The starting design was a 123-residue nanobody set against the UPF0235 protein H0921_06575 from Gemmataceae.

Target: MTTLTVHNHPEGVVVEIWVQPRAKQNAFLGIHDGKWRIALTAPAQQGRANAALMAFLAEWLHLRRSQIVLLRGQTHRHKTLLLRDVTENQLRQHLRSLFSEGE

Starting nanobody, numbered sequentially rather than by an antibody scheme: QVQLQESGGGLVQAGGSLRLSCTASGRTDDIVAMGWFRQAPGKDREFVAAIWWLTGSTDNAGSVKGRFTISRDNAKNTVYLQMNSLKPEDTAVYYCAAYVPRPTRPFRLRPYWGQGTQVTVSS

Co-folded model of the target and the binder:
Amino acid sequence: MTTLTVHNHPEGVVVEIWVQPRAKQNAFLGIHDGKWRIALTAPAQQGRANAALMAFLAEWLHLRRSQIVLLRGQTHRHKTLLLRDVTENQLRQHLRSLFSEGE
Amino acid sequence: QVQLQESGGGLVQAGGSLRLSCTASGRTDDIVAMGWFRQAPGKDREFVAAIWWLTGSTDNAGSVKGRFTISRDNAKNTVYLQMNSLKPEDTAVYYCAAYVPRPTRPFRLRPYWGQGTQVTVSS
């Protein structure tokens, strides 16, 4: 089982993310050096990459936008996010679900 | 667009080991993960293990944790499954999968499948 690197927080979990902008497609690329590697088609410019990241996570993890709080990294590829009302087990389930059998 | 070629299956006694290989060809530059599923006769196909291509991080099913190890060789577009301490219940056809992001649903990966390789574990 993959070691999922998250940090506990009173309101949920904190994740470290490395954003790879101007990618060919939006994608979760795995975890490296404690950071979630996420590719986004959006350009690197502040605001655009952050908005794309929030939208990707909200849709992927079935979260309301208000549950996703950017704590650090507004202008940097390394982002620190709080996911409110989320558990580590829920995140593990979402990661496994990426490996669908069908279609 | 992606073709997968598996090898390494066969017959082995319980407690033994096998190493499966799977090589991807075709349009491989979009592959974000590769993995293995298995299907025993009369049962549903089940997840065994996966590895994220860029990062090398892995996920294993609980039933094989500690016994099976997935690894990769990026230069060869090849994923391996080292299977140790094999049990009769590991008998199945093992299928390699390669995962590519869907253009409109990038959080749902599209699988490409190999033909499968038989693993038979005798008691």
């Amino acid at each position: 089982m993959t070691t999922l690197t998250v940090h506990n927080h009173p309101e949920g979990v904190v994740v470290e993310i490395w954003v790879q902008p101007r990618a060919k497609q939006n994608a979760f690329l795995g975890i490296h050096d404690g950071k979630w590697r996420i590719a986004l088609t959006a350009p690197a410019q502040q605001g655009r990459a952050n908005a794309a990241l929030m939208a990707f996570l909200a849709e992927w993890l079935h979260l309301r936008r208000s549950q996703i709080v950017l704590l650090r990294g507004q202008t940097h590829r390394h982002k620190t996010l709080l996911l409110r009302d989320v558990t580590e087990n829920q995140l593990r389930q979402h990661l496994r679900s990426l490996f669908s059998e069908g279609e | 667009q992606v073709q997968l070629q598996e090898s390494g299956g066969g017959l082995v006694q319980a407690g033994g080991s096998l190493r499966l290989s799977c090589t991807a060809s075709g349009r491989t530059d979009d592959i974000v993960a590769m993995g293995w599923f298995r299907q025993a006769p009369g049962k549903d196909r089940e997840f065994v293990a996966a590895i994220w291509w860029l990062t090398g991080s892995t996920d294993n099913a609980g039933s094989v944790k500690g016994r099976f190890t997935i690894s990769r060789d990026n230069a060869k577009n090849t994923v391996y499954l080292q299977m140790n301490s094999l049990k009769p219940e590991d008998t199945a056809v093992y299928y390699c999968a390669a995962y590519v992001p869907r253009p409109t649903r990038p959080f749902r990966l599209r699988p490409y499948w190999g033909q499968g390789t038989q693993v038979t574990v005798s008691s």

CDR2 lay along the target's F28–H32 strand, CDR3 reached the helix bearing target F56 and W60, and several nanobody side chains gathered around target F99. All structures here were predicted, and every effect was computed from them rather than measured.

## Candidate 1

The changes were T58->W, Y99->S and R102->F. T58 had hydrogen-bonded to target T2, Y99 had packed against target F99, and R102 had bonded to target G102. Predicted affinity was far lower than at the start. No reliable pose emerged, though lost aromatic packing was one possible cause.

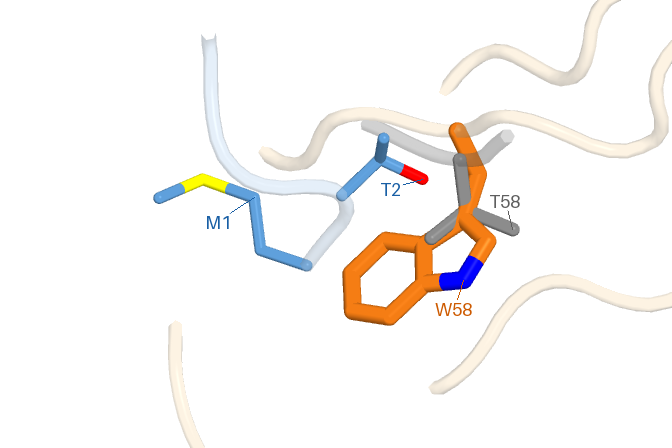
T58->W beside target M1 and T2, with the old side chain gray, the new one orange and target residues blue. In every panel, a dashed line is a polar contact in that particular model; only those that persist from model to model count as bonds in the text.

## Candidate 2

D59->N, Y99->T and L109->N altered a salt bridge to target R96 and packing against target L98 and F99. According to the prediction, the nanobody held the target much less well. Its placement was uncertain; removing both a charge and hydrophobic surface plausibly cost too much.

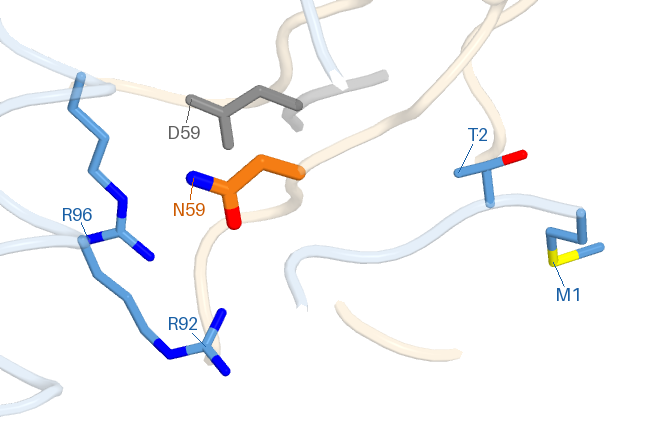
D59->N near target T2, R92 and R96.

## Candidate 3

A50->G and L109->R replaced two neighbors of target F99, while T55->S shortened a residue resting on the target strand. Modelled affinity moved sharply downward. The complex could not be placed confidently, but arginine probably suited the hydrophobic patch poorly.

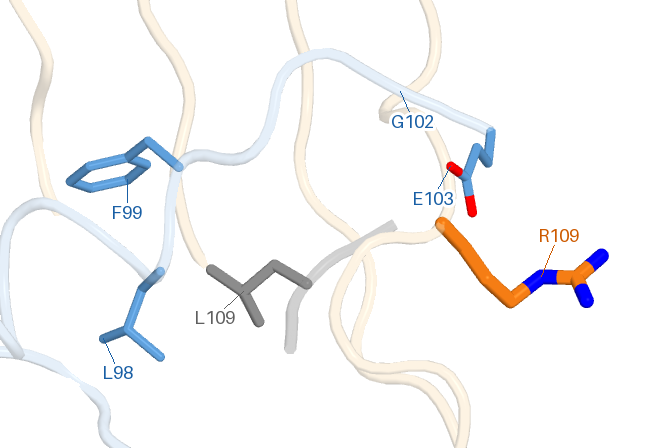
L109->R, laid onto the earlier pose, near target L98 and F99.

## Candidate 4

T104->A, F107->G and P111->V all fell in CDR3. T104 had no steady contact, F107 had packed against target F56, E59 and W60, and P111 had grazed the target's tail. The set was predicted to help binding and became the baseline. G107's backbone bonded to target W60, and V111 met target G102. Glycine may have let the loop settle closer.

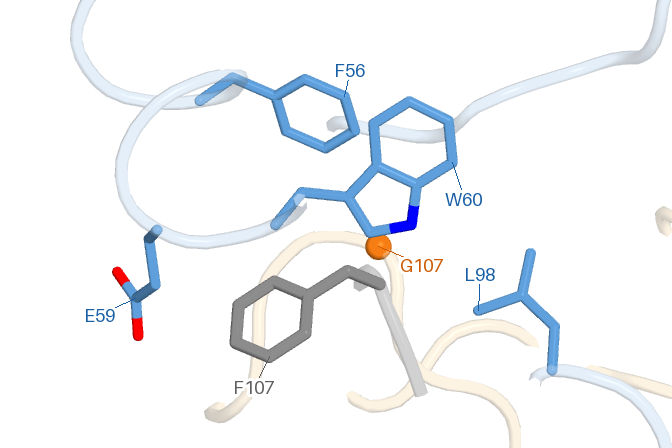
F107->G near target F56, E59 and W60.

## Candidate 5

D30->W replaced a residue skimming target K24 and Q25, and D59->G removed the partner of target T2 and R96. The computed verdict was severe impairment. W30 reached target Q25, but G59 held nothing, and nanobody F47 and N60 also lost target R96. This suggested that D59 anchored its neighbors.

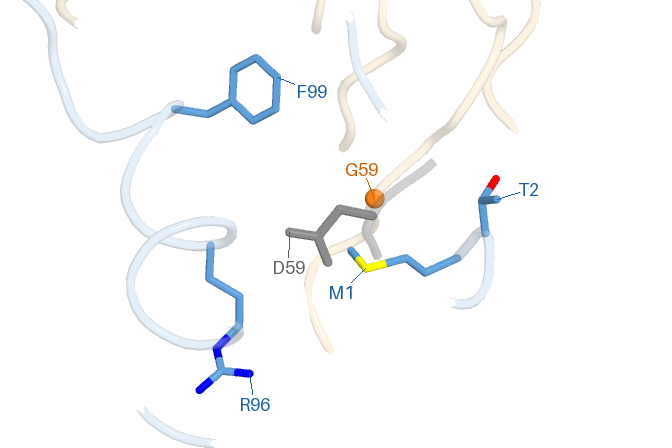
D59->G near target T2 and R96.

## Candidate 6

V32->L, A50->K and G107->Q enlarged residues touching target L29, F99 and W60, respectively. Predicted affinity was far below the baseline's. No dependable pose was found; lysine perhaps crowded target F99.

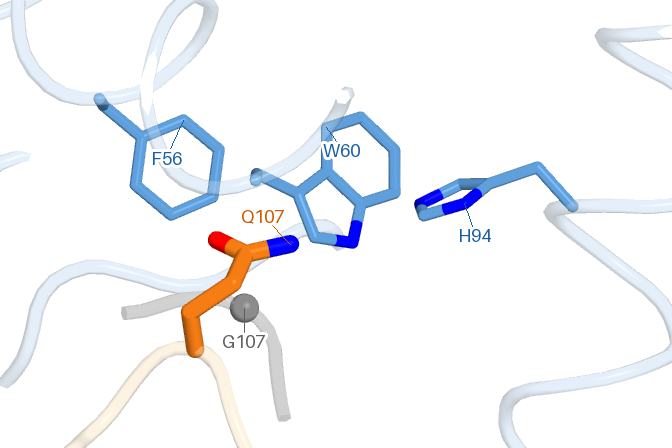
G107->Q, laid onto the earlier pose, near target F56, W60 and H94.

## Candidate 7

The changes were L54->R, P103->V and L109->F, where the old residues had met target L29, Q25 (faintly) and L98. The prediction made this nanobody much worse at holding on. F109 kept its packing, but R54 left target L29, bonded to target Q20 and approached target R37, where like charges probably repelled.

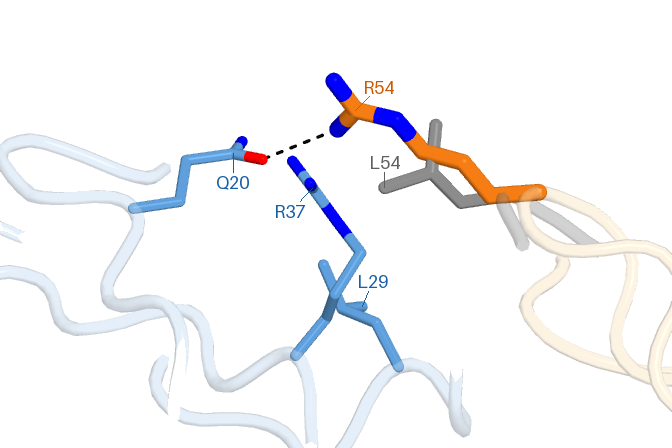
L54->R near target Q20, L29 and R37.

## Candidate 8

D30->S and P103->K changed residues that only brushed target Q25, and V111->P restored proline against target G102. Computed affinity moved upward, giving a new baseline. K103 made no steady contact, P111 stayed against target G102, and L109 regained target F99. The benefit may have been indirect, through loop shape.

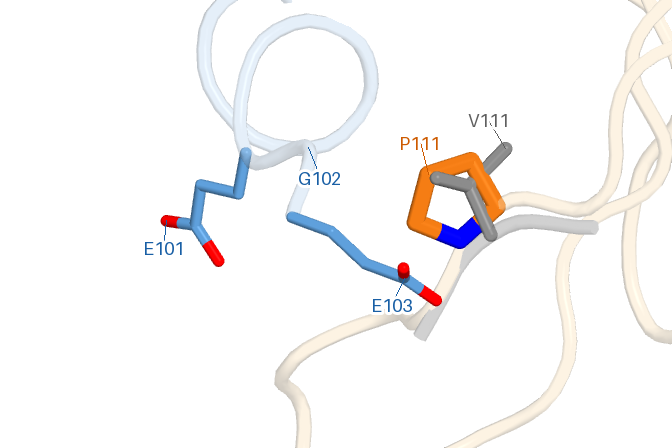
V111->P near target E101, G102 and E103.

## Candidate 9

Y99->N replaced a ring that packed against target F99 and bonded to its backbone, while R102->F altered a slight contact with the target's tail. The pair was predicted to hurt binding badly. N99 kept both interactions and F102 met target E103, but W52 and D59 lost contacts. The larger ring may have braced the interface.

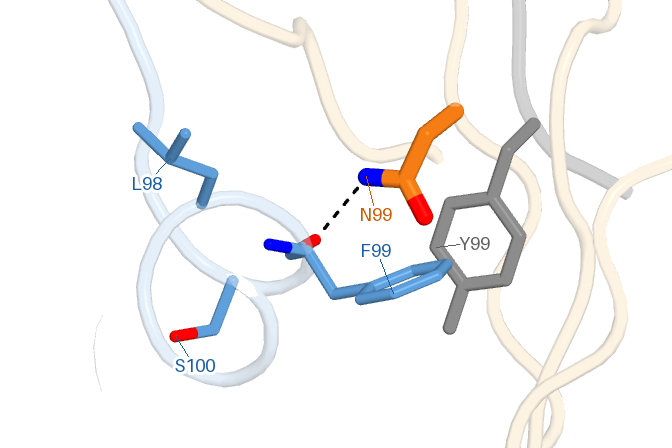
Y99->N near target L98, F99 and S100.

## Candidate 10

The changes were D29->S, W52->F and L54->E. D29 had no steady contact, W52 had bridged the target's strand to its L98 and F99, and L54 had rested on target L29. The computed verdict was essentially no change, so the baseline stayed. F52 retained tryptophan's partners and E54 bonded to target Q20, suggesting that a smaller aromatic could serve at 52.

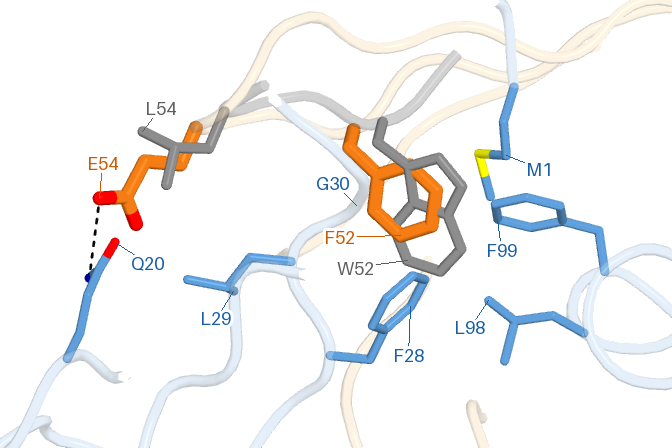
W52->F and L54->E near target Q20, F28, L29, L98 and F99.

## Candidate 11

S30->D restored aspartate at the fringe beside target Q25, and L54->I reshaped a contact with target L29. Predicted affinity was higher than the baseline's, and both changes were carried forward. I54 kept its partner, while T55 gained target L29 and S57 gained target T3. The branched side chain may have seated CDR2 more snugly.

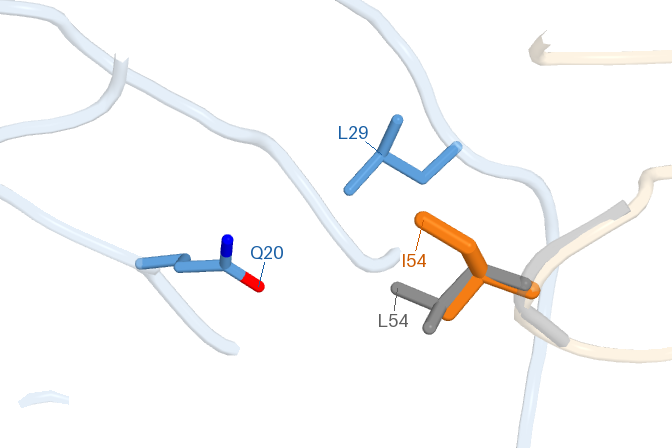
L54->I near target Q20 and L29.

## Candidate 12

V32->A trimmed a contact with target L29, while T55->Y and S57->Y replaced hydroxyls bonded to the target strand's backbone. By prediction, the nanobody held about as well, and the baseline stood. A32 lost contact and the strand bonds disappeared, but both tyrosines packed broadly and Y55 bonded to target Q20, perhaps compensating.

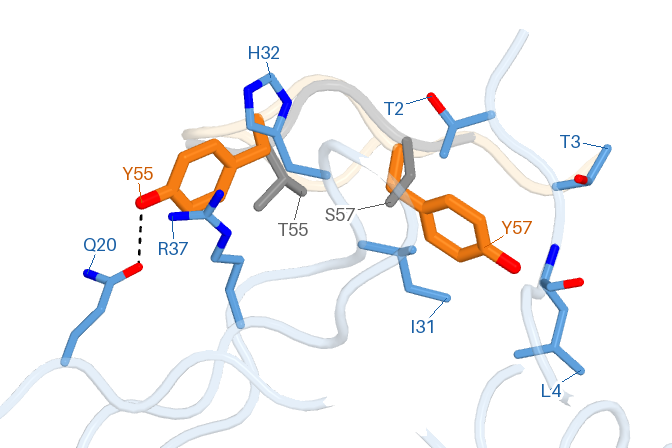
T55->Y and S57->Y near target T3, Q20, I31, H32 and R37.

## Candidate 13

The changes were T58->Q, D59->Y and L109->Y. T58 had paired with target T3, D59 had held target T2 and R96, and L109 had covered target L98 and F99. Modelled affinity dropped steeply. Y109 bonded to target F28 but left F99, and Y59 met target R96 without a salt bridge. With Q58 unpaired, the hold on the target's N-terminus probably loosened.

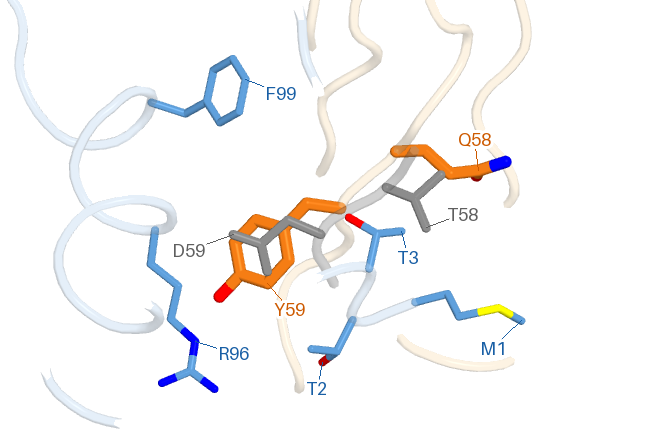
D59->Y and T58->Q near target T2, T3 and R96.

## Candidate 14

T58->Y, P106->F and G107->V added bulk at contacts with target T3, F56 and W60, respectively. They were predicted to hurt binding. V107 packed against the helix but lost the backbone bond, while both new rings barely reached the target. Extra packing apparently did not replace backbone hydrogen bonds.

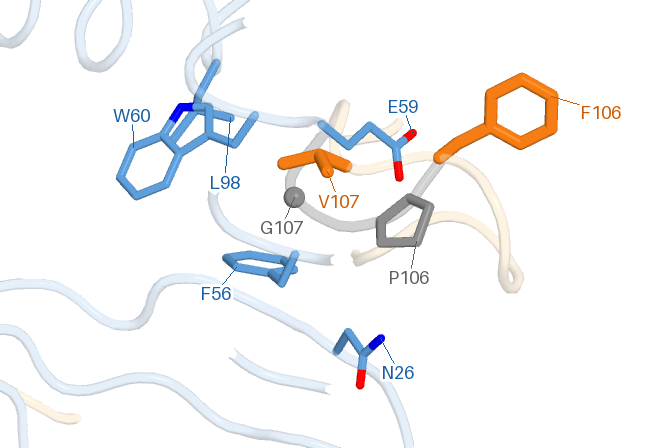
G107->V and P106->F near target F56, E59 and W60.

## Candidate 15

A50->S and P106->M replaced residues lying against target F99 and F56. The computed verdict was impairment. S50 kept its contact, M106 added target N26 and E59, and T58's pairing slipped from target T3 to T2. A hydroxyl in a hydrophobic site, or lost proline rigidity, may have outweighed the gains.

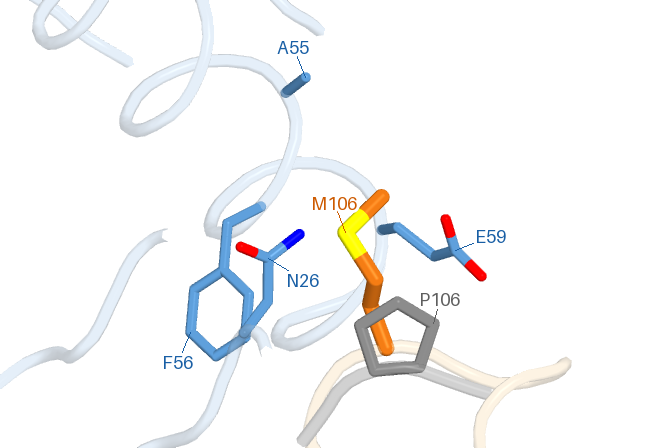
P106->M near target N26, F56 and E59.

## Candidate 16

Y99->R and G107->Y altered residues bonded to target F99 and W60. Predicted affinity was far lower than the baseline's. R99 kept its contacts and Y107 packed on the helix without the backbone bond, but W52 lost target F99 and V32 lost target L29. The larger residues seemed to displace the core.

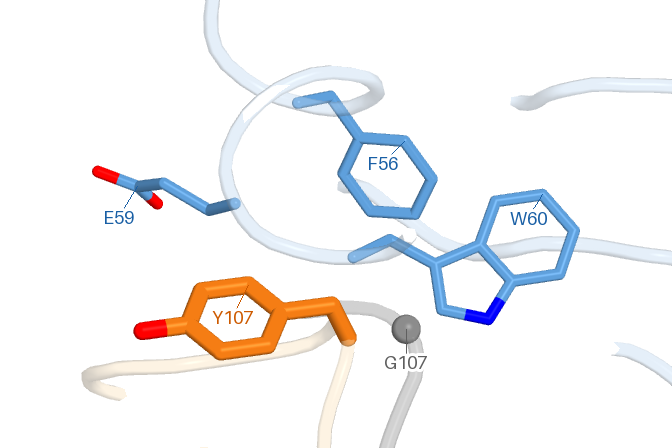
G107->Y near target F56, E59 and W60.

## What the predictions favored

Candidate 11 was best overall, with a confidently modelled interface and predicted binding far better than the start's. It retained L54->I, P103->K, T104->A and F107->G.

Final nanobody: QVQLQESGGGLVQAGGSLRLSCTASGRTDDIVAMGWFRQAPGKDREFVAAIWWITGSTDNAGSVKGRFTISRDNAKNTVYLQMNSLKPEDTAVYYCAAYVPRKARPGRLRPYWGQGTQVTVSS

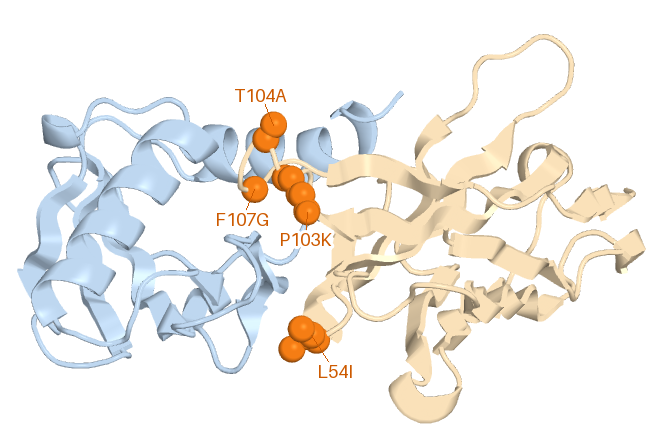
The whole final complex, with the target pale blue, the nanobody pale orange and changed side chains as orange spheres.

Changes always came in groups, so each preference was an inference. Around target L98 and F99, the predictions favored a close-fitting hydrophobic cluster: small A50, an aromatic at 52, Y99 and L109. Target R96 and T2 were best served by acidic D59, with T58 pairing along the target's N-terminus.

On the target strand, the favored arrangement was I54 against target L29, with T55 and S57 bonding to the backbone, although tyrosines at 55 and 57 were tolerated. At the target's F56–W60 helix, it was compact P106 followed by G107, whose backbone bonded to target W60.

The predictions argued against neutralizing D59, replacing Y99 or L109, adding bulk at 58, 106 or 107, and placing positive charge near target R37.